Mutating a nanobody against a bacterial DUF2849 protein

The target was a DUF2849 domain-containing protein from a Deltaproteobacteria bacterium: MPPATHWVVTASFTDDGSNAYRRADGTWSRALAEAGLLTEEATGKVHAAQAVADEQRLISDPYVIEVHASDSKVEALSARERIRATGPTVPIRRPDSGLRR

The starting nanobody, numbered sequentially like the target: QVQLQESGGGLVQAGGSLRLSCAASGSISRIKDMGWYRQAPGKQRELLASIRRSGYADYADSVKDRFTISRDNAKNTVYLQINSLKPEDTAVYYCNSENLGPDFSVEDYWGQGTQVTVSS

In silico complex, binder last:
């Protein structure tokens, strides 16, 4: 069976610019695998708009991306978003690389 | 709209280096990411690297040891340093901007490309 189409809200953490993914409970994770999967793109757009209004201190530039989900695997459709998702999840880099949390 | 102008391509011998530049103009306030792709004859366009407004960079595994992307936000210009070039790196290199739309989706804009030719 081909993976089913879902949507995820993603953004950047304001403090270090690292990737953020919105969980189903409205908190933010650095891991795409923990993202809340949406069945409608419009729902993601509502969440992104709320994040701009209410969460500017925590995240910036929220937007909606398409993913395919099957079993326990989530994969972004676009190559750029797949590469972004494979970045470090724990920032133990030099301070000038800015990865924290 | 965003206009993208690439430069810096050319003919280079294997083992050599080039620095590609891409200047953005137009509606640049909406640019979320800029990146570089390449397309060899008969092949699909492939992502090489992208860089966020913050300077955080992402690379394809195939090039991460040889290519470096950087960004000058004041000049709205992105650079790709391509080192240790091989004949298989011969391609047209395209600059891309990924803009955040008002509906929280992304829009892609493309430059016209710059040719890189690596002779053996």
């Amino acid at each position: 069976m081909p993976p089913a189409t879902h949507w995820v809200v993603t953004a950047s953490f304001t403090d270090d610019g690292s990737n953020a993914y919105r969980r189903a409970d409205g908190t933010w994770s650095r891991a795409l695998a923990e993202a809340g999967l949406l069945t409608e793109e419009a729902t993601g757009k509502v969440h992104a708009a709320q994040a701009v209004a209410d969460e500017q201190r925590l995240i910036s530039d929220p937007y909606v991306i398409e993913v395919h989900a099957s079993d326990s695997k989530v994969e972004a459709l676009s190559a750029r978003e797949r590469i972004r998702a494979t970045g470090p999840t724990v920032p133990i880099r030099r301070p000038d690389s800015g990865l924290r949390r | 709209q965003v206009q993208l102008q690439e430069s810096g391509g050319g003919l280079v011998q294997a083992g050599g280096s080039l620095r590609l530049s891409c200047a953005a103009s137009g509606s640049i306030s909406r640019i979320k990411d800029m990146g570089w792709y390449r397309q060899a004859p008969g092949k699909q366009r492939e992502l090489l690297a992208s860089i966020r407004r913050s300077g955080y960079a992402d690379y394809a595994d195939s090039v991460k040891d040889r290519f470096t992307i950087s960004r000058d936000n004041a000049k709205n210009t992105v650079y790709l340093q391509i080192n240790s070039l091989k004949p298989e790196d011969t391609a047209v290199y395209y600059c891309n901007s990924e803009n955040l739309g008002p509906d929280f989706s992304v829009e892609d804009y493309w430059g016209q490309g710059t040719q890189v030719t690596v002779s053996s």

All structures and binding changes here were computational predictions, not measurements.

The first design combined D33W, R53S and F104I. The binder's D33 and R53 had formed salt bridges with target R84 and D61, respectively. Its F104 had rested against target K45, A48, A49 and V52, with a backbone hydrogen bond to V64. Once these mutations were introduced, the nanobody became a far weaker predicted binder and was set aside. No reliable bound structure emerged. Removing two charge pairs while reshaping a hydrophobic contact probably cost too much, though the effects could not be separated.

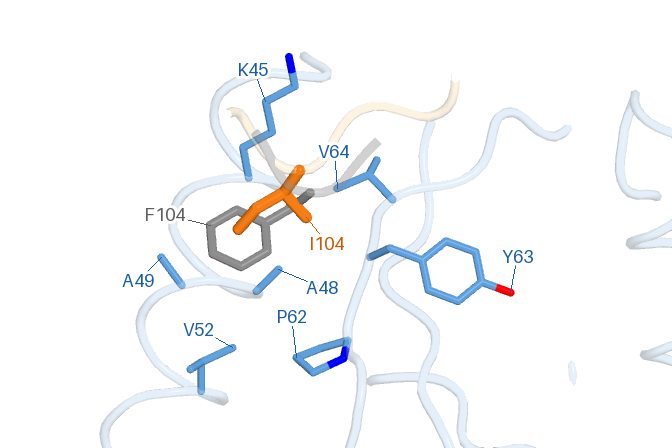
F104I near target K45, A48, A49 and V52, with the old side chain gray, the new one orange and target residues blue. Dashes in these pictures mark polar contacts in a single prediction; a bond that most other predictions lack is treated as absent in the text.

D103T replaced a CDR3 aspartate that had lain against target K45 in a salt bridge. As the model saw it, this was a non-event for binding, and the parent sequence, the best so far, stood. Threonine only grazed K45, suggesting that this charge pair contributed little.

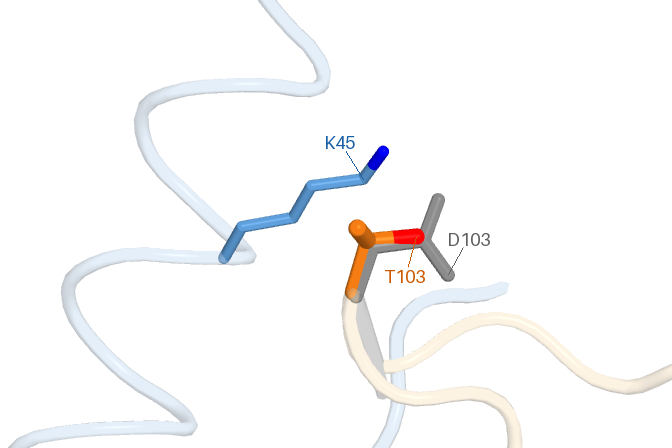
D103T beside target K45.

S54G removed a CDR2 side chain that had brushed target G17. With this mutation, the complex was expected to be about as stable as before, so serine stayed. Glycine made no lasting contact, and a new salt bridge between binder D33 and target R80 brought no evident benefit.

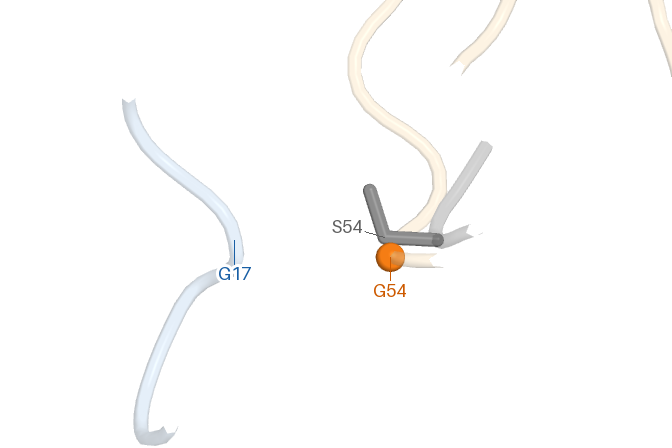
S54G near target G17.

D33E, D103S and F104G together altered the binder residues facing target R84, K45 and the patch around A48. After these mutations, the binder showed a loss in predicted affinity, and the parent sequence was kept. E33 still paired with R84, while S103 touched K45 without a salt bridge. G104 preserved the backbone bond to V64 but lost all the ring's packing. Since D103T had been tolerated, the missing phenylalanine was the likeliest cause.

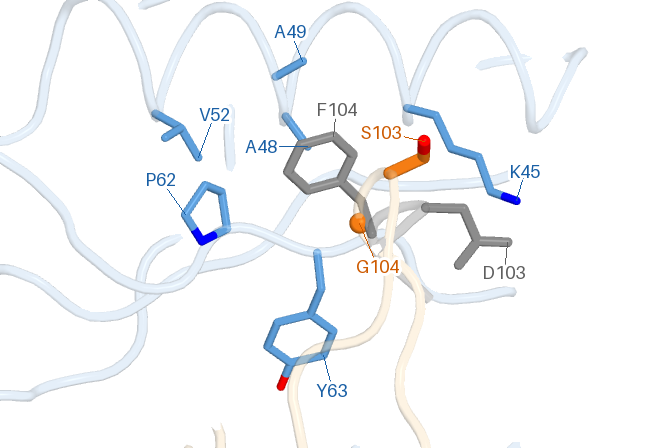
F104G and D103S beside target K45, A48, A49 and V52.

Y56S shrank a CDR2 tyrosine that had made glancing contact with target G17 and P88. Predicted affinity remained about that of the parent sequence, which was retained. Serine just reached target D16, so one marginal contact apparently replaced another.

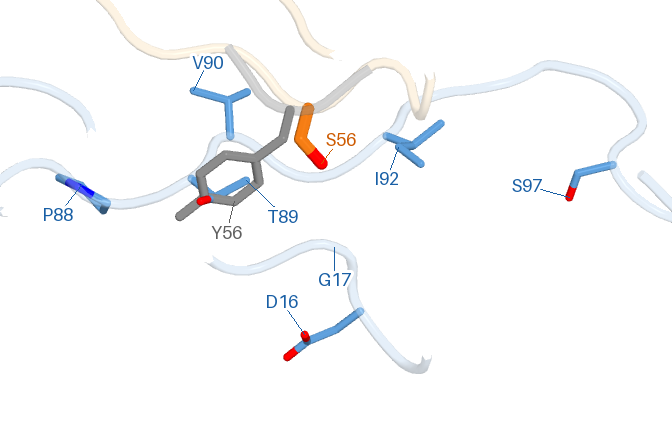
Y56S near target D16, G17 and P88.

I28T changed a CDR1 residue with no persistent target contact. Once it was introduced, the nanobody became a tighter predicted binder and served as the new parent sequence. T28 did not engage the target either. Elsewhere, binder S50 gained a hydrogen bond to target R84, and binder K32 lost one to target Y63. An indirect effect on the loop was possible, but the contacts offered no clear explanation.

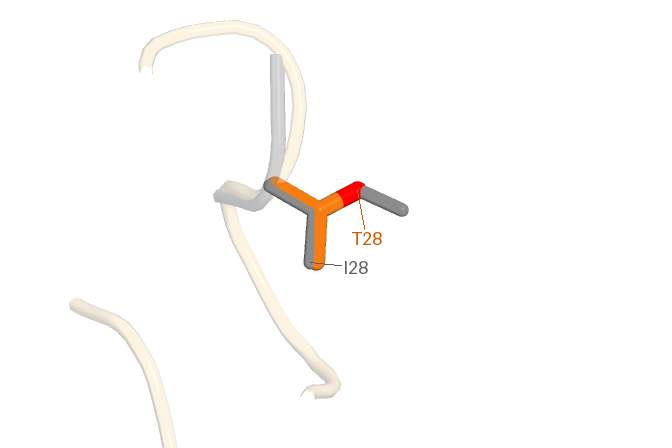
I28T, with the old binder laid onto the new pose and no target residue close enough to draw.

S50Y, G55E and Y56F all fell in CDR2. S50 had hydrogen-bonded to target R84, G55 had made no regular contact, and Y56 by now lay against target G17 and S18. In the model's view, the combination was a loss for binding, and it was dropped. Y50 pressed against target R80 and R84, E55 paired with target R94, and F56 shifted to target P91. Binder K32 left target D61, and binder D33 lost its salt bridge to R84. The bulky Y50 may have disturbed the polar bonds around R84, although it was never tested alone.

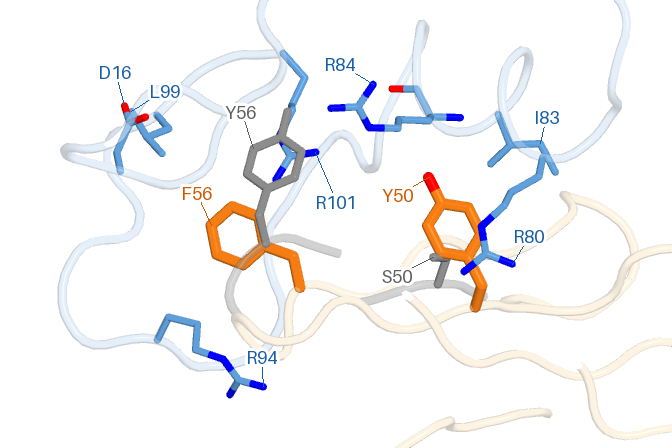
Y56F and S50Y, shown with target residues including R80, I83, R84 and R94.

S105T added a methyl group to a CDR3 residue that had no stable contact. With it, the complex was expected to be more stable, and this design became the parent sequence. T105 lightly touched target E41 and K45, while binder R52 gained packing against target S12. The branched threonine may have steadied the backbone next to F104, since its own contacts seemed too faint to explain the gain.

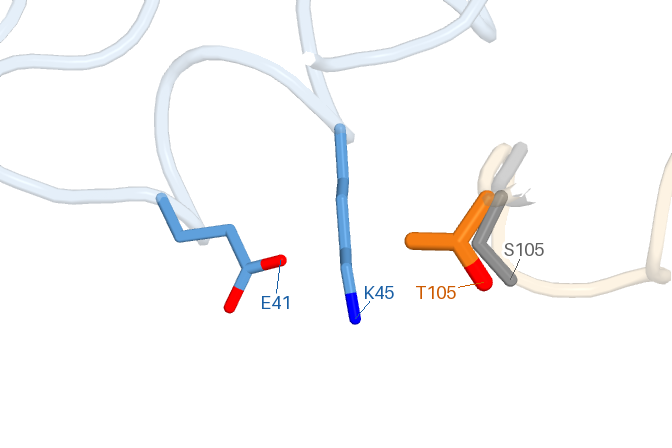
S105T beside target E41 and K45.

The next design carried R53Q, Y56V and Y59R. R53 had paired with target D61, Y56 had covered target G17 and S18, and Y59 had skimmed target I83. After these mutations, the binder showed a large loss in predicted affinity, and none was kept. Q53 lost steady contact, while V56 and R59 touched the target only lightly. The hydrogen bonds from binder S50 to target R84 and binder R52 to target S12 also vanished, although binder K32 regained its bond to target Y63. Position 56 had earlier tolerated serine, so suspicion fell mainly on the missing R53 salt bridge, also removed in the first design.

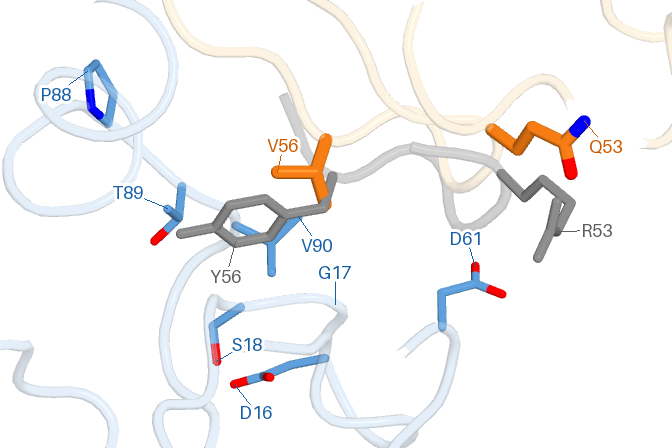
Y56V and R53Q near target G17, S18 and D61.

R52N, D58V and V106T came together. R52 had hydrogen-bonded to target S12, N19 and the G17 backbone, while sitting near the likewise positive target R84. D58 had leaned on R84, and V106 on target Y63. Predicted affinity improved over the parent sequence, and all three were carried forward. N52 gave up N19 but kept the S12 and G17 bonds without the charge repulsion. V58 nestled against target I83 and R84, and T106 stayed on Y63. Relieved repulsion and added hydrophobic contact were both plausible reasons, but no single mutation could be credited.

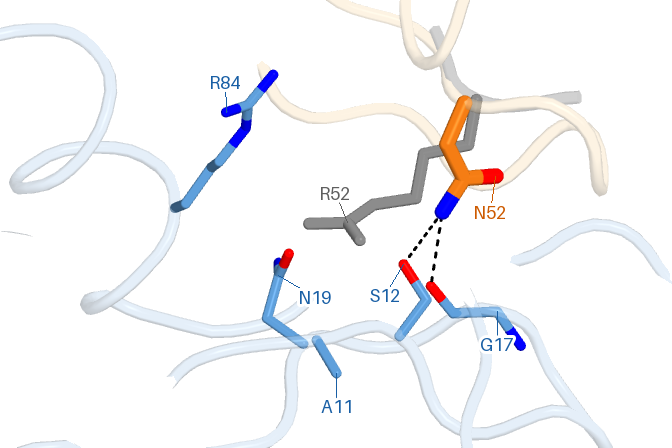
R52N among target S12, G17, N19 and R84.

G55F placed an aromatic ring where the binder had no sustained contact. Once it was introduced, the nanobody was predicted to bind neither more tightly nor more weakly, so glycine remained. The ring found no consistent partner.

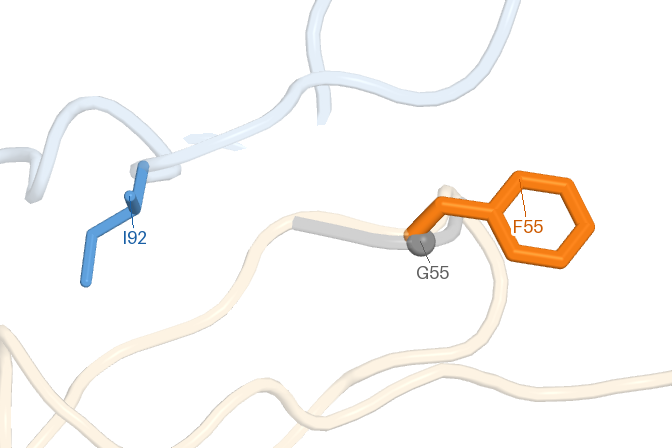
G55F near target I92.

G55A put just a methyl group at the same unengaged position. By the model's account, binding was essentially unaffected, and the parent sequence stood. Alanine also stayed clear of the target, and glycine's flexibility appeared unnecessary here.

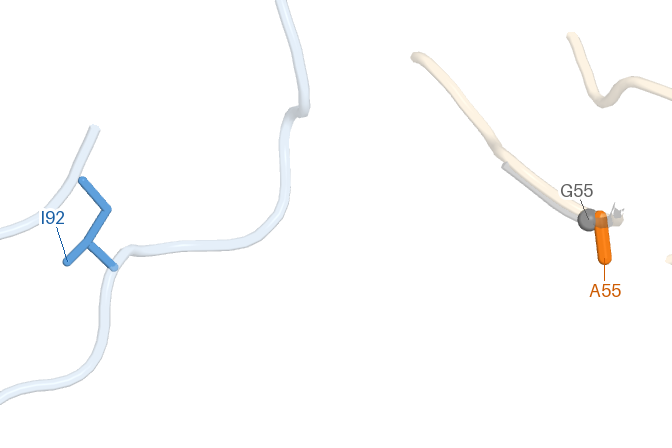
G55A near target I92.

G55I gave that glycine a branched hydrophobic side chain. With isoleucine, the complex was expected to be about as stable as before, and the mutation was not adopted. Again no lasting contact formed, suggesting that position 55 lay outside the working interface.

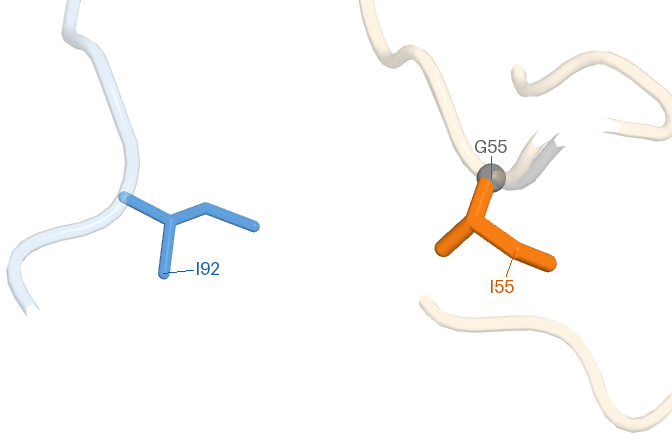
G55I near target I92.

Y59W enlarged a CDR2 residue that had grazed target I83 and T89. After this mutation, the binder showed parity in predicted affinity with the parent sequence, which stayed in place. Tryptophan settled against target P88, but this contact was probably too peripheral to matter.

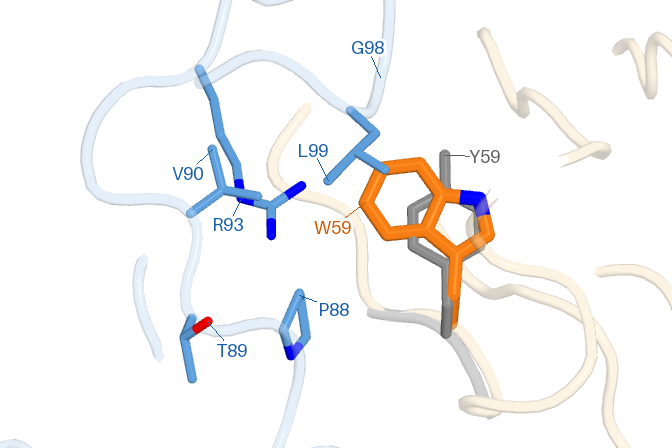
Y59W near target P88 and T89.

N96L, L100V and T105D altered CDR3. N96 had hydrogen-bonded to target R80, L100 had spanned target D61 and Y63, and T105 had brushed target E41 and K45. Predicted affinity fell sharply, and the design was discarded. L96 scarcely reached R80, V100 held only Y63, and D105 paired with K45 but sat near the negative E41. Binder D33, S50 and E98 all lost their bonds to target R84, which new contacts from binder K32 and F104 did not offset. The polar network around R80 and R84 seemed to have come apart, though the responsible mutation was unclear.

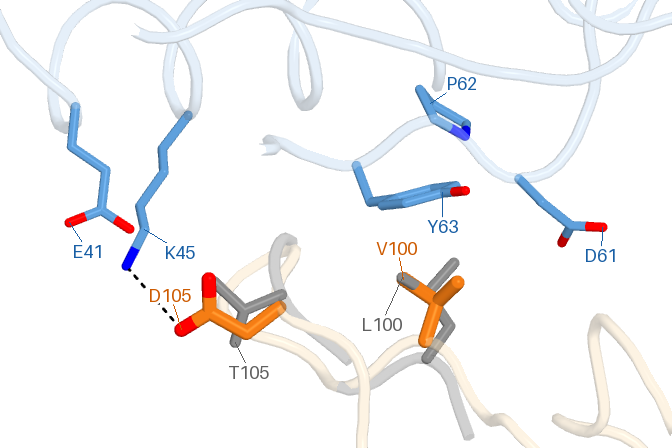
L100V and T105D near target E41, K45, D61 and Y63.

S54L lengthened the serine that had lightly touched target G17. Once it was introduced, the nanobody was neither a tighter nor a weaker predicted binder, and serine was retained. Leucine lay against target T14 and G17, yet, as with glycine, side-chain size here seemed to matter little.

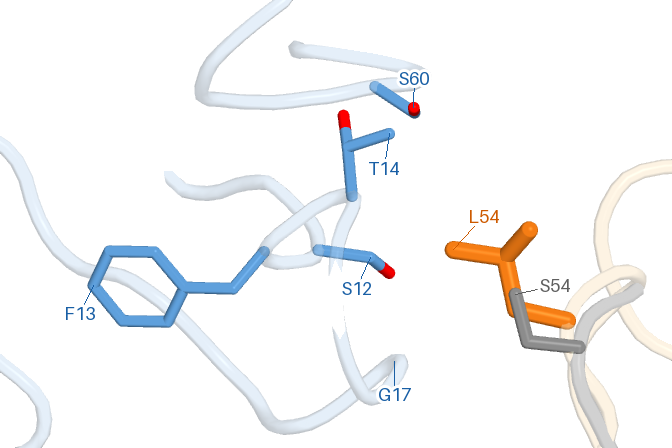
S54L beside target T14 and G17.

The best design overall carried I28T, R52N, D58V, S105T and V106T. It had a confidently modelled interface and was predicted to bind far better than the starting nanobody: QVQLQESGGGLVQAGGSLRLSCAASGSTSRIKDMGWYRQAPGKQRELLASINRSGYAVYADSVKDRFTISRDNAKNTVYLQINSLKPEDTAVYYCNSENLGPDFTTEDYWGQGTQVTVSS

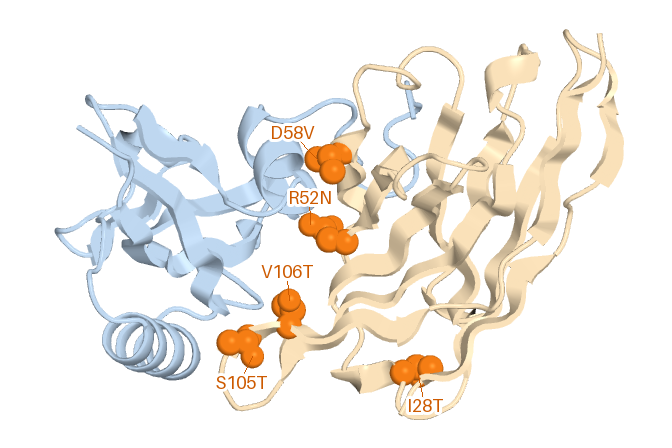
The final complex, with the target pale blue, the binder pale orange and side chains that differ from the start as orange spheres.

The predictions favored a binder that surrounded target R80 and R84 with acidic and polar side chains: D33, E98 and D108 for salt bridges, and Y37, S50 and N96 for hydrogen bonds. Nearby, they favored neutral N52 bonding to target S12 and G17, and hydrophobic V58 against target I83. Positive R53 suited target D61, while binder K32, L100 and T106 covered target Y63. The target patch at K45, A48 and A49 appeared to want a large hydrophobic group such as F104. Threonines at binder positions 28 and 105 each helped, perhaps indirectly.

Single mutations at binder positions 54, 55, 56, 59 and 103 made little predicted difference. The combinations to avoid were those that removed the R53 charge, stripped the F104 ring or broke the polar bonds to target R80 and R84, although each of these warnings rested on designs with several mutations.